# Nanobody substitutions against a DsrE family protein

The target is a DsrE family protein from Actinomycetes: MAHTAHGTPRTAVLFALFGAPHQNDMLLSALRLAQAVLDRGARVAFWTCGDSTHLTRTGVGGELPRNYADWDRAYPSTARVIGDLMADHPGLIDWYVCHFCAEARGAADQIPEVRTRQPFLFMNHVRAADQALVMGRF

The starting nanobody, numbered sequentially rather than by an antibody scheme: QLQLVESGGGLVQAGGSMRLSCAASGFITNYVMGWHRQAPGKQRELVAKIAGRNEIYDDSVKGRFTISRDNTKNTVYLQMNSLKVEDTAVYYCAARSRILFVEEEYWGQGTQVTVSS

Predicted structure:
Amino acid sequence: MAHTAHGTPRTAVLFALFGAPHQNDMLLSALRLAQAVLDRGARVAFWTCGDSTHLTRTGVGGELPRNYADWDRAYPSTARVIGDLMADHPGLIDWYVCHFCAEARGAADQIPEVRTRQPFLFMNHVRAADQALVMGRF
Amino acid sequence: QLQLVESGGGLVQAGGSMRLSCAASGFITNYVMGWHRQAPGKQRELVAKIAGRNEIYDDSVKGRFTISRDNTKNTVYLQMNSLKVEDTAVYYCAARSRILFVEEEYWGQGTQVTVSS
């Protein structure tokens, strides 16, 4: 696996996700694009900041509450979906969580698959990516 | 609904080889396909899965088992080499949807693999 001079693994795409996680169109789009990159055998990284740090908390559990109209169907939480995606592509997805954002928002309880990073390291991950896609509210 | 039918199980001597097949009733390209096994008195455990181009194996079978898929035949295979008595189990084919935020999972009925010493 190729790395930069600072030891950051090289990736084809960095997805930098900023903002509120309950706007699931952003997350769904980012994950669908990541799946397409991963299916080609290329590596991806995610960097979450702001309220997006909640996406991978242990506190969200594995499933959302069941819908009365669809009681027989379980819907996975964001942490479960992300964890499953990472498990399906071992060594191809690095998921980073901004430390300051997570602490400030009570999101320090992260699933073990992700890594917490200080924000000054963000540019190392941008430099390690062939392309960086910044997604959030503008 | 995706239906899965396993075949190829049976009796084999330790050190032997066996190939399992899993025929799906529809296109498998949008699924993570996998093989699980359950020995008597034990919990069902993952043996191997294939997602896109990634093959993932349980440590107990690495180097001995190979998962593969033929998308044109909607079929997944498990090639099992250097079989050991502890590989004796019912082997199940599984498909998990790759559609994000949809938790759908399909299982076959299983095929018995028995490895004799």
């Amino acid at each position: 696996m190729a790395h930069t001079a600072h030891g950051t693994p090289r990736t084809a795409v960095l997805f930098a996700l900023f903002g509120a996680p309950h706007q699931n169109d952003m997350l769904l789009s980012a994950l669908r694009l990541a799946q397409a990159v991963l299916d080609r055998g290329a590596r991806v990284a995610f960097w979450t900041c702001g309220d997006s740090t909640h996406l991978t908390r242990t506190g969200v559990g594995g499933e959302l509450p069941r819908n009365y109209a669809d009681w027989d169907r379980a819907y996975p939480s964001t942490a479960r979906v992300i964890g499953d995606l990472m498990a399906d592509h071992p060594g191809l997805i690095d998921w980073y969580v901004c430390h300051f954002c997570a602490e400030a928002r009570g999101a320090a309880d992260q699933i073990p698959e992700v890594r917490t990073r200080q924000p000054f390291l963000f540019m190392n991950h941008v430099r390690a990516a062939d392309q960086a896609l910044v997604m959030g509210r503008f | 609904q995706l239906q899965l039918v396993e075949s190829g199980g049976g009796l084999v001597q330790a050190g032997g080889s066996m190939r399992l097949s899993c025929a799906a009733s529809g296109f498998i390209t949008n699924y993570v396909m996998g093989w699980h096994r359950q020995a008597p008195g034990k919990q069902r455990e993952l043996v191997a899965k294939i997602a896109g181009r990634n093959e993932i194996y349980d440590d107990s079978v690495k180097g001995r088992f190979t998962i593969s898929r033929d998308n044109t035949k909607n079929t997944v295979y498990l090639q099992m080499n250097s079989l050991k008595v502890e590989d004796t189990a019912v082997y199940y084919c599984a498909a998990r949807s790759r559609i994000l935020f949809v938790e759908e999972e399909y299982w076959g009925q299983g095929t018995q693999v028995t490895v004799s010493s």

Every structure here, and every gain, loss or tie, is a computational estimate rather than a measurement.

## R53→K

Were the binder to carry R53→K in CDR2, how would it fare? Likely on par with the starting design. R53 rests against the target's R40 and hydrogen-bonds to its backbone, whereas lysine only grazes D39 and R40. That hydrogen bond seems to be worth little overall. The starting design stays.

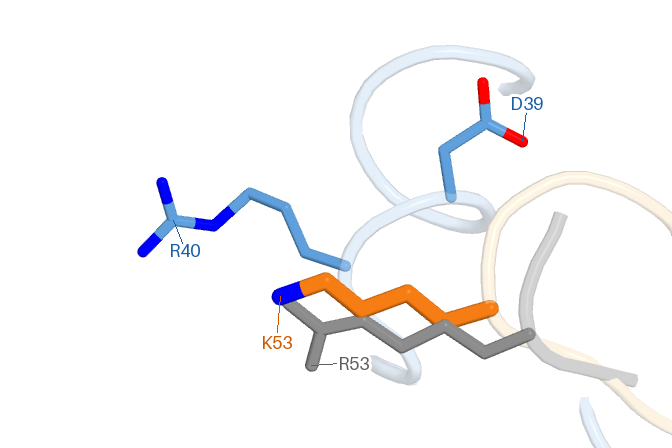
R53→K beside target D39 and R40, with the old side chain gray, the new one orange and target residues blue. In every panel, a dashed line is a polar contact in that particular model; the text goes by what most predictions agree on, which may be fewer bonds.

## R98→S

Is complex formation favoured or disfavoured by R98→S in CDR3? Neither, by prediction. R98 forms a salt bridge with the target's D39, and its backbone hydrogen-bonds to Q35. The serine mutant cannot be placed reliably, so contacts do not explain the tie. R98 is retained.

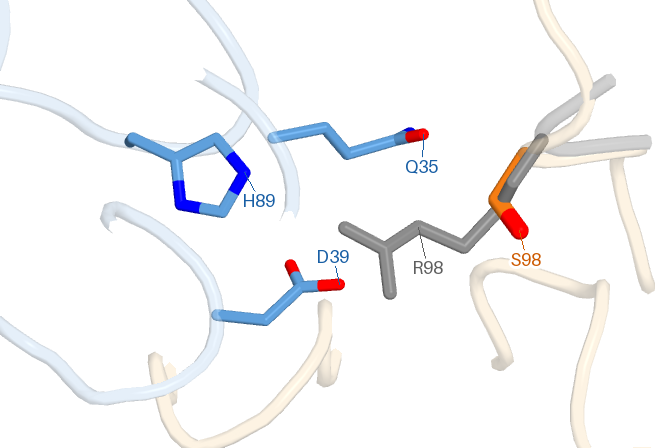
R98→S with target Q35, D39 and H89.

## L100→P

Is binding gained or reduced with L100→P in CDR3? Predicted binding rises sharply, making this the best design so far. Proline sits against the same helical target residues as leucine: L28, L31 and R32. Elsewhere, the binder's N54 loses a hydrogen bond to the backbone of target D88, and its R98 approaches the like-charged target R32. Neither shift looks helpful. Because proline's ring restricts the backbone, it may instead hold CDR3 in a shape that suits this patch.

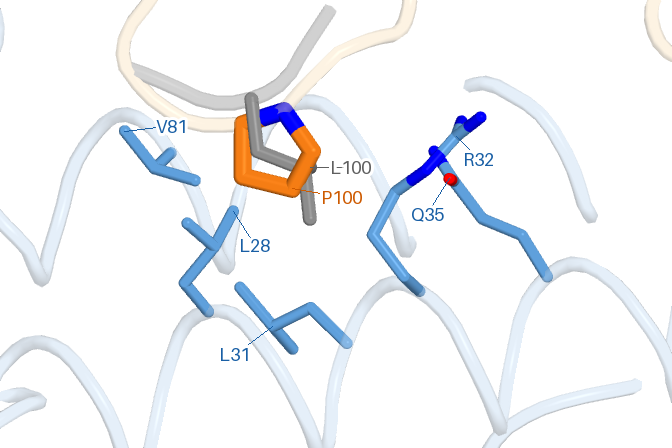
L100→P among target L28, L31, R32, Q35 and V81.

## P100→W

How would P100→W fare against this proline design? Likely far worse. Proline fits against target L28, L31 and R32, while the tryptophan mutant has no dependable modelled position. Its bulk and the loss of backbone restraint are plausible causes.

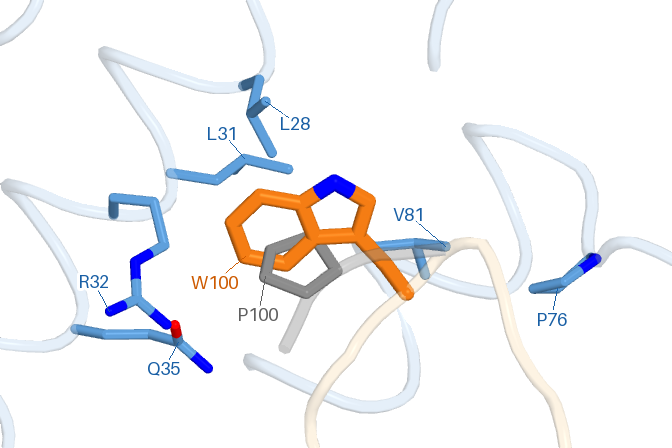
P100→W with target residues including L28, L31, R32 and V81.

## R98→N

Does R98→N favour or disfavour the complex? It is predicted to disfavour it. Asparagine keeps the backbone hydrogen bond to target Q35 and removes the like charge near R32, but gives up the D39 salt bridge. The binder's N30 also loses its hydrogen bond to target R32. New contacts, from binder R53 to target D39 and binder P100 to target Q35, apparently do not compensate. Since serine was tolerated earlier, the lost bridge is a doubtful explanation by itself.

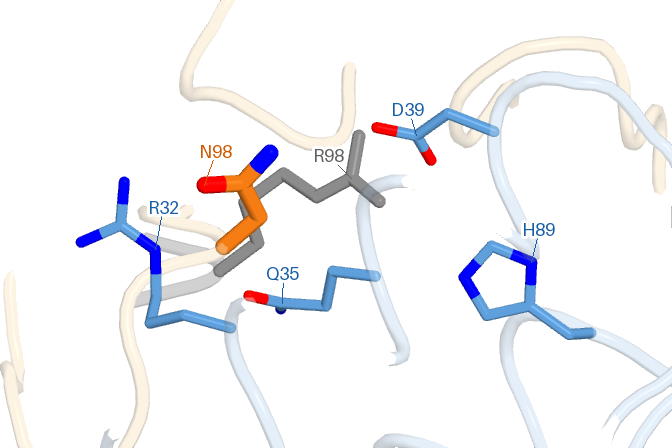
R98→N near target R32, Q35, D39 and H89.

## N54→K

Does binding rise or fall with N54→K in CDR2? It is expected to fall. N54 lies against the target's H89 and hydrogen-bonds to it. Lysine instead reaches L92 and bonds to the backbone of P90. Although binder R98 no longer sits close to target R32, the design suffers, suggesting that a short polar partner for H89 matters more.

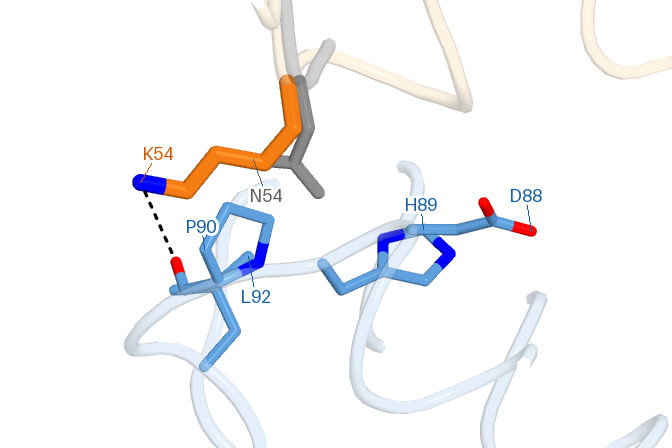
N54→K beside target D88, H89, P90 and L92.

## A51→K

Suppose CDR2 carries A51→K: how does it compare with the best design so far? Likely far worse. Alanine's methyl group nestles against the target's D88, and the mutant yields no trustworthy arrangement. Lysine might seem a natural partner for aspartate, but D88 already pairs with the binder's K49 and R96, and there may be no room for a long side chain.

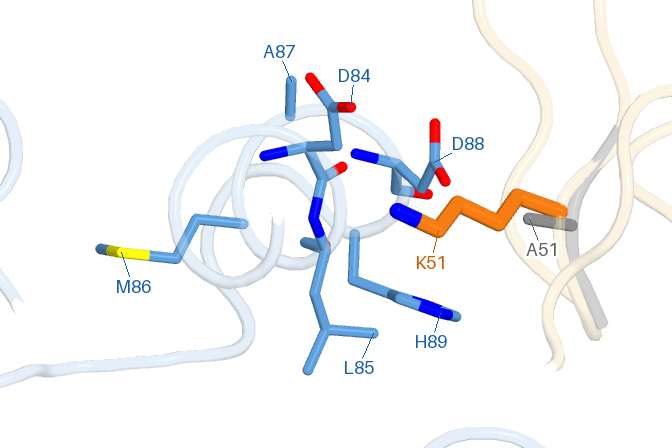
A51→K laid onto the earlier design's pose, with target D84 through H89.

## I99→V

Is association helped or hindered by I99→V in CDR3? Neither; the prediction is about the same, and I99 stays. Both side chains merely brush the target's R32, so the missing methyl group seems dispensable. Binder R98 is no longer close to that arginine, with no evident benefit.

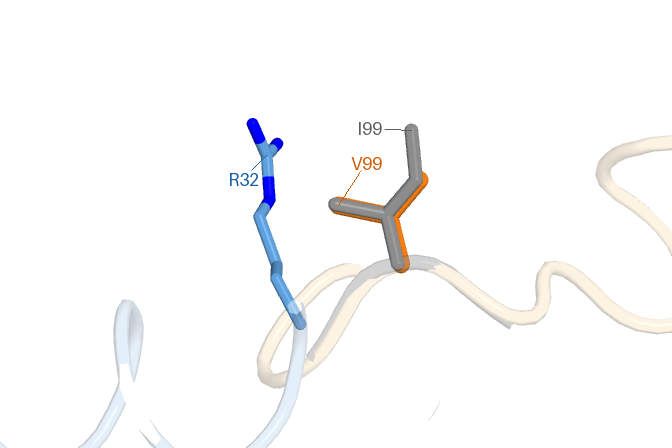
I99→V next to target R32.

## I99→L

And is binding gained or reduced with I99→L? Computed binding is greatly reduced. The mutant's placement is uncertain, and isoleucine's slight contact with target R32 cannot explain the drop. Isoleucine and valine both branch at the beta carbon, while leucine branches farther out, so this position may support the loop's shape.

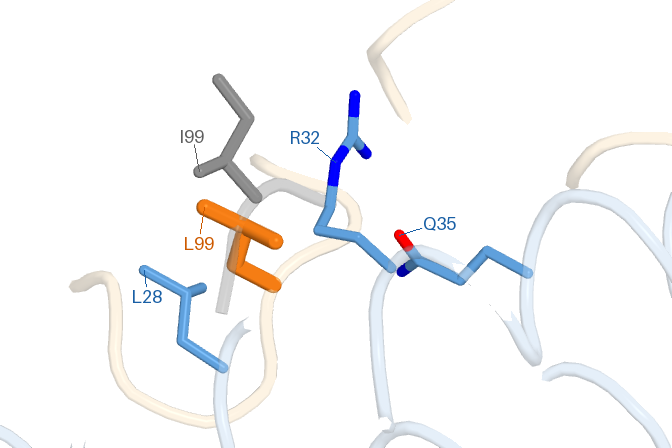
I99→L laid onto the earlier design's pose, with target L28, R32 and Q35.

## R98→K

Where would R98→K stand against the best design so far? Likely below it. Lysine preserves the salt bridge to target D39 and lies against Q35, but the backbone hydrogen bond to Q35 goes. As with asparagine, the bond between binder N30 and target R32 also disappears, which may be a shared cost. Positive charge alone does not appear to replace arginine.

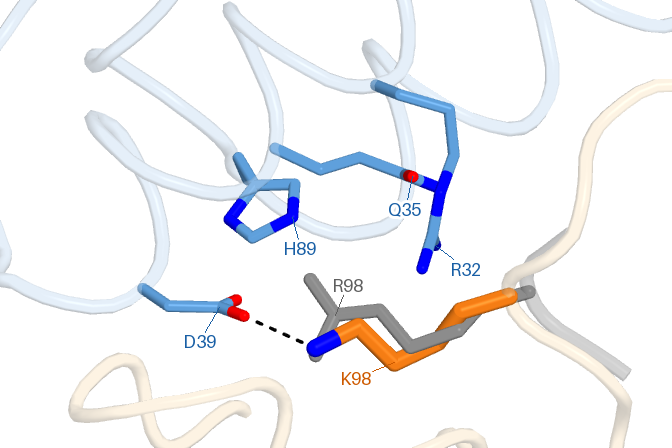
R98→K with target R32, Q35, D39 and H89.

## R53→I

Is complex formation favoured or disfavoured by R53→I? Favoured, according to the prediction, and I53 is carried forward with P100. Arginine's hydrogen bond and packing at target R40 give way to glancing contacts with L38 through G41. These hardly explain the gain, though a shorter, less flexible side chain may be easier to accommodate than arginine or lysine.

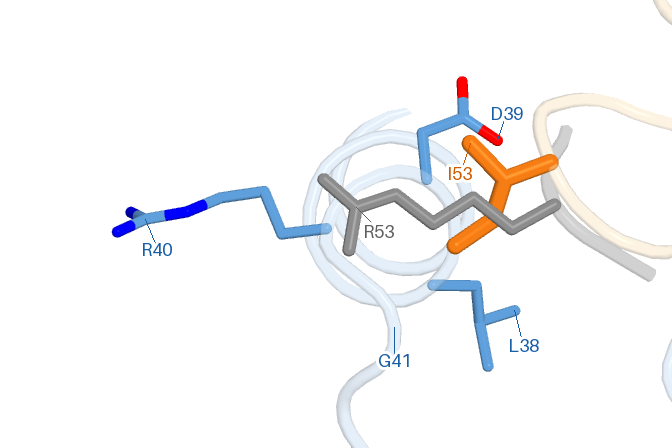
R53→I alongside target L38, D39, R40 and G41.

## N54→F

Does N54→F strengthen or weaken binding? It is predicted to weaken it severely. Asparagine bonds to and rests on target H89, whereas no reliable bound arrangement emerges for the mutant. Phenylalanine is larger and cannot supply that hydrogen bond, which agrees with the lysine result in suggesting a need for a compact polar residue.

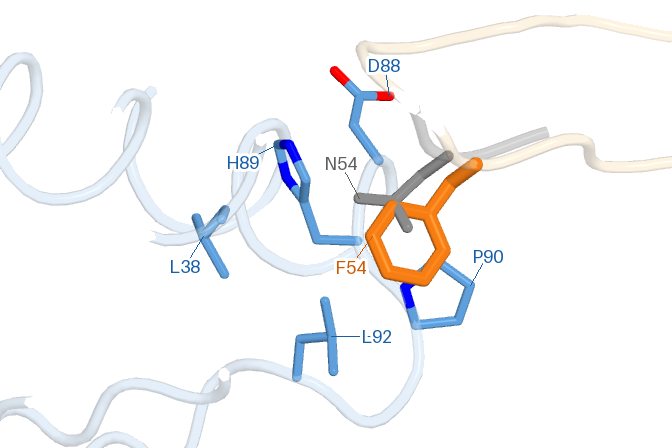
N54→F near target L38, D88, H89, P90 and L92.

## I56→V

Were CDR2 to carry I56→V, how would the binder fare? Likely better, and this becomes the best design so far. Isoleucine touches the target's D88 and P90, while valine keeps only P90. Trimming may preserve the useful nonpolar contact while giving the charged D88 more room.

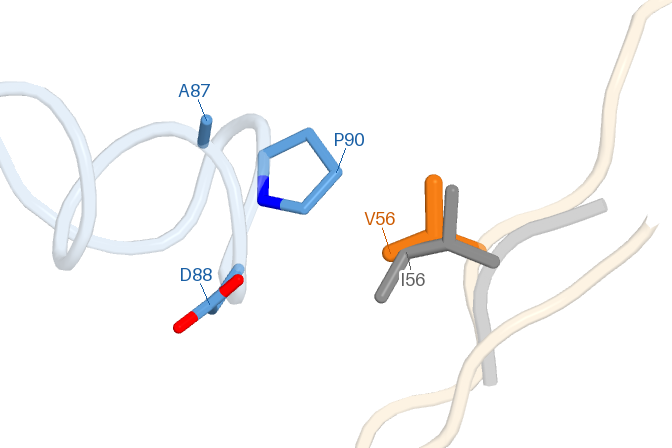
I56→V beside target A87, D88 and P90.

## N30→Y

Does N30→Y in CDR1 help or hinder complex formation? The computation has it strongly hindered. N30 hydrogen-bonds to target R32, but tyrosine finds no lasting contact. Binder R98 also stops packing against target Q35, although binder I53 settles against target G41. The aromatic side chain probably cannot put its oxygen where asparagine's meets R32.

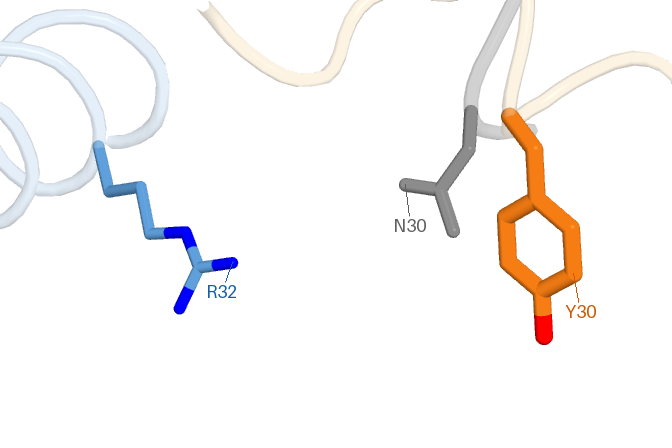
N30→Y next to target R32.

## P100→W alongside I53 and V56

With I53 and V56 now present, is binding gained or reduced by P100→W? Predicted binding is again greatly reduced. Tryptophan keeps contact with target L28 and L31 but exchanges R32 for V81. Its neighbour in the binder, F101, loses its hold on target T78 and V81, suggesting that the large rings compete for space. Added packing, of binder V32 on target D88 and binder I53 on target G41, does not rescue the mutant.

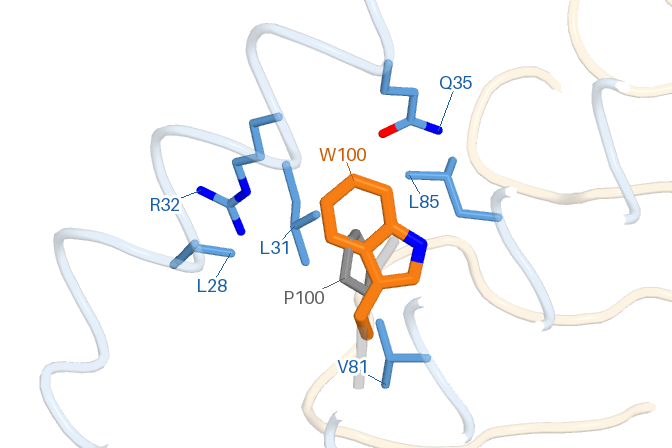
P100→W among target L28, L31, R32, Q35, V81 and L85.

## A51→L

How would A51→L compare with the best design so far? Likely far worse. Leucine keeps alanine's contact with target D88 and adds H89, so touching more is not necessarily better. With both a charged and a nonpolar replacement faring badly, size is the probable problem.

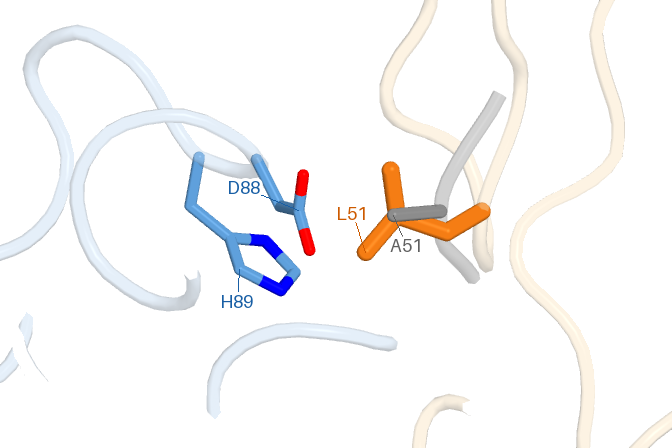
A51→L against target D88 and H89.

## L100→P/R53→I/I56→V

The best design overall carries these three substitutions and is predicted to bind far better than the start, with a confidently modelled interface.

Its sequence is: QLQLVESGGGLVQAGGSMRLSCAASGFITNYVMGWHRQAPGKQRELVAKIAGINEVYDDSVKGRFTISRDNTKNTVYLQMNSLKVEDTAVYYCAARSRIPFVEEEYWGQGTQVTVSS

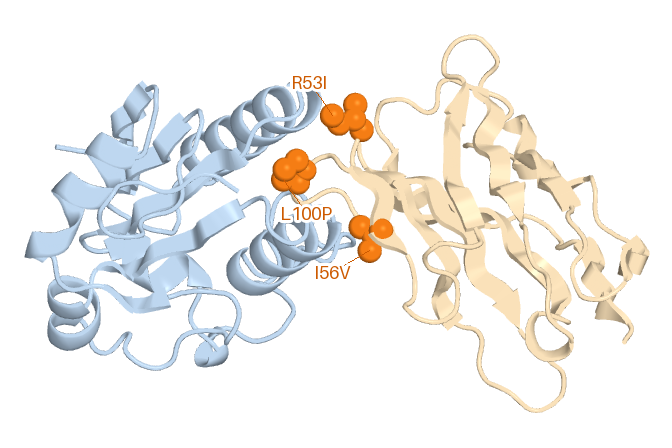
The final complex, with the target pale blue, the binder pale orange and side chains that differ from the start as orange spheres.

So what does this target want from a binder? In CDR3, the predictions favour a compact, rigid P100 against target L28, L31 and R32, an aromatic F101 against L27, T78 and V81, and a beta-branched residue at 99.

Around these, the modelled salt bridges join binder K49 and R96 to target D88, binder R98 to target D39, and binder E103 to target R80. The roles of K49, R96, F101 and E103 rest on contacts alone, as none is substituted here. The predictions also favour short hydrogen-bonding asparagines at binder positions 30 and 54, facing target R32 and H89, along with a tiny alanine at 51, isoleucine at 53 and valine at 56.

They disfavour larger side chains at 30, 51, 54 and 100, leucine at 99, and asparagine or lysine at 98.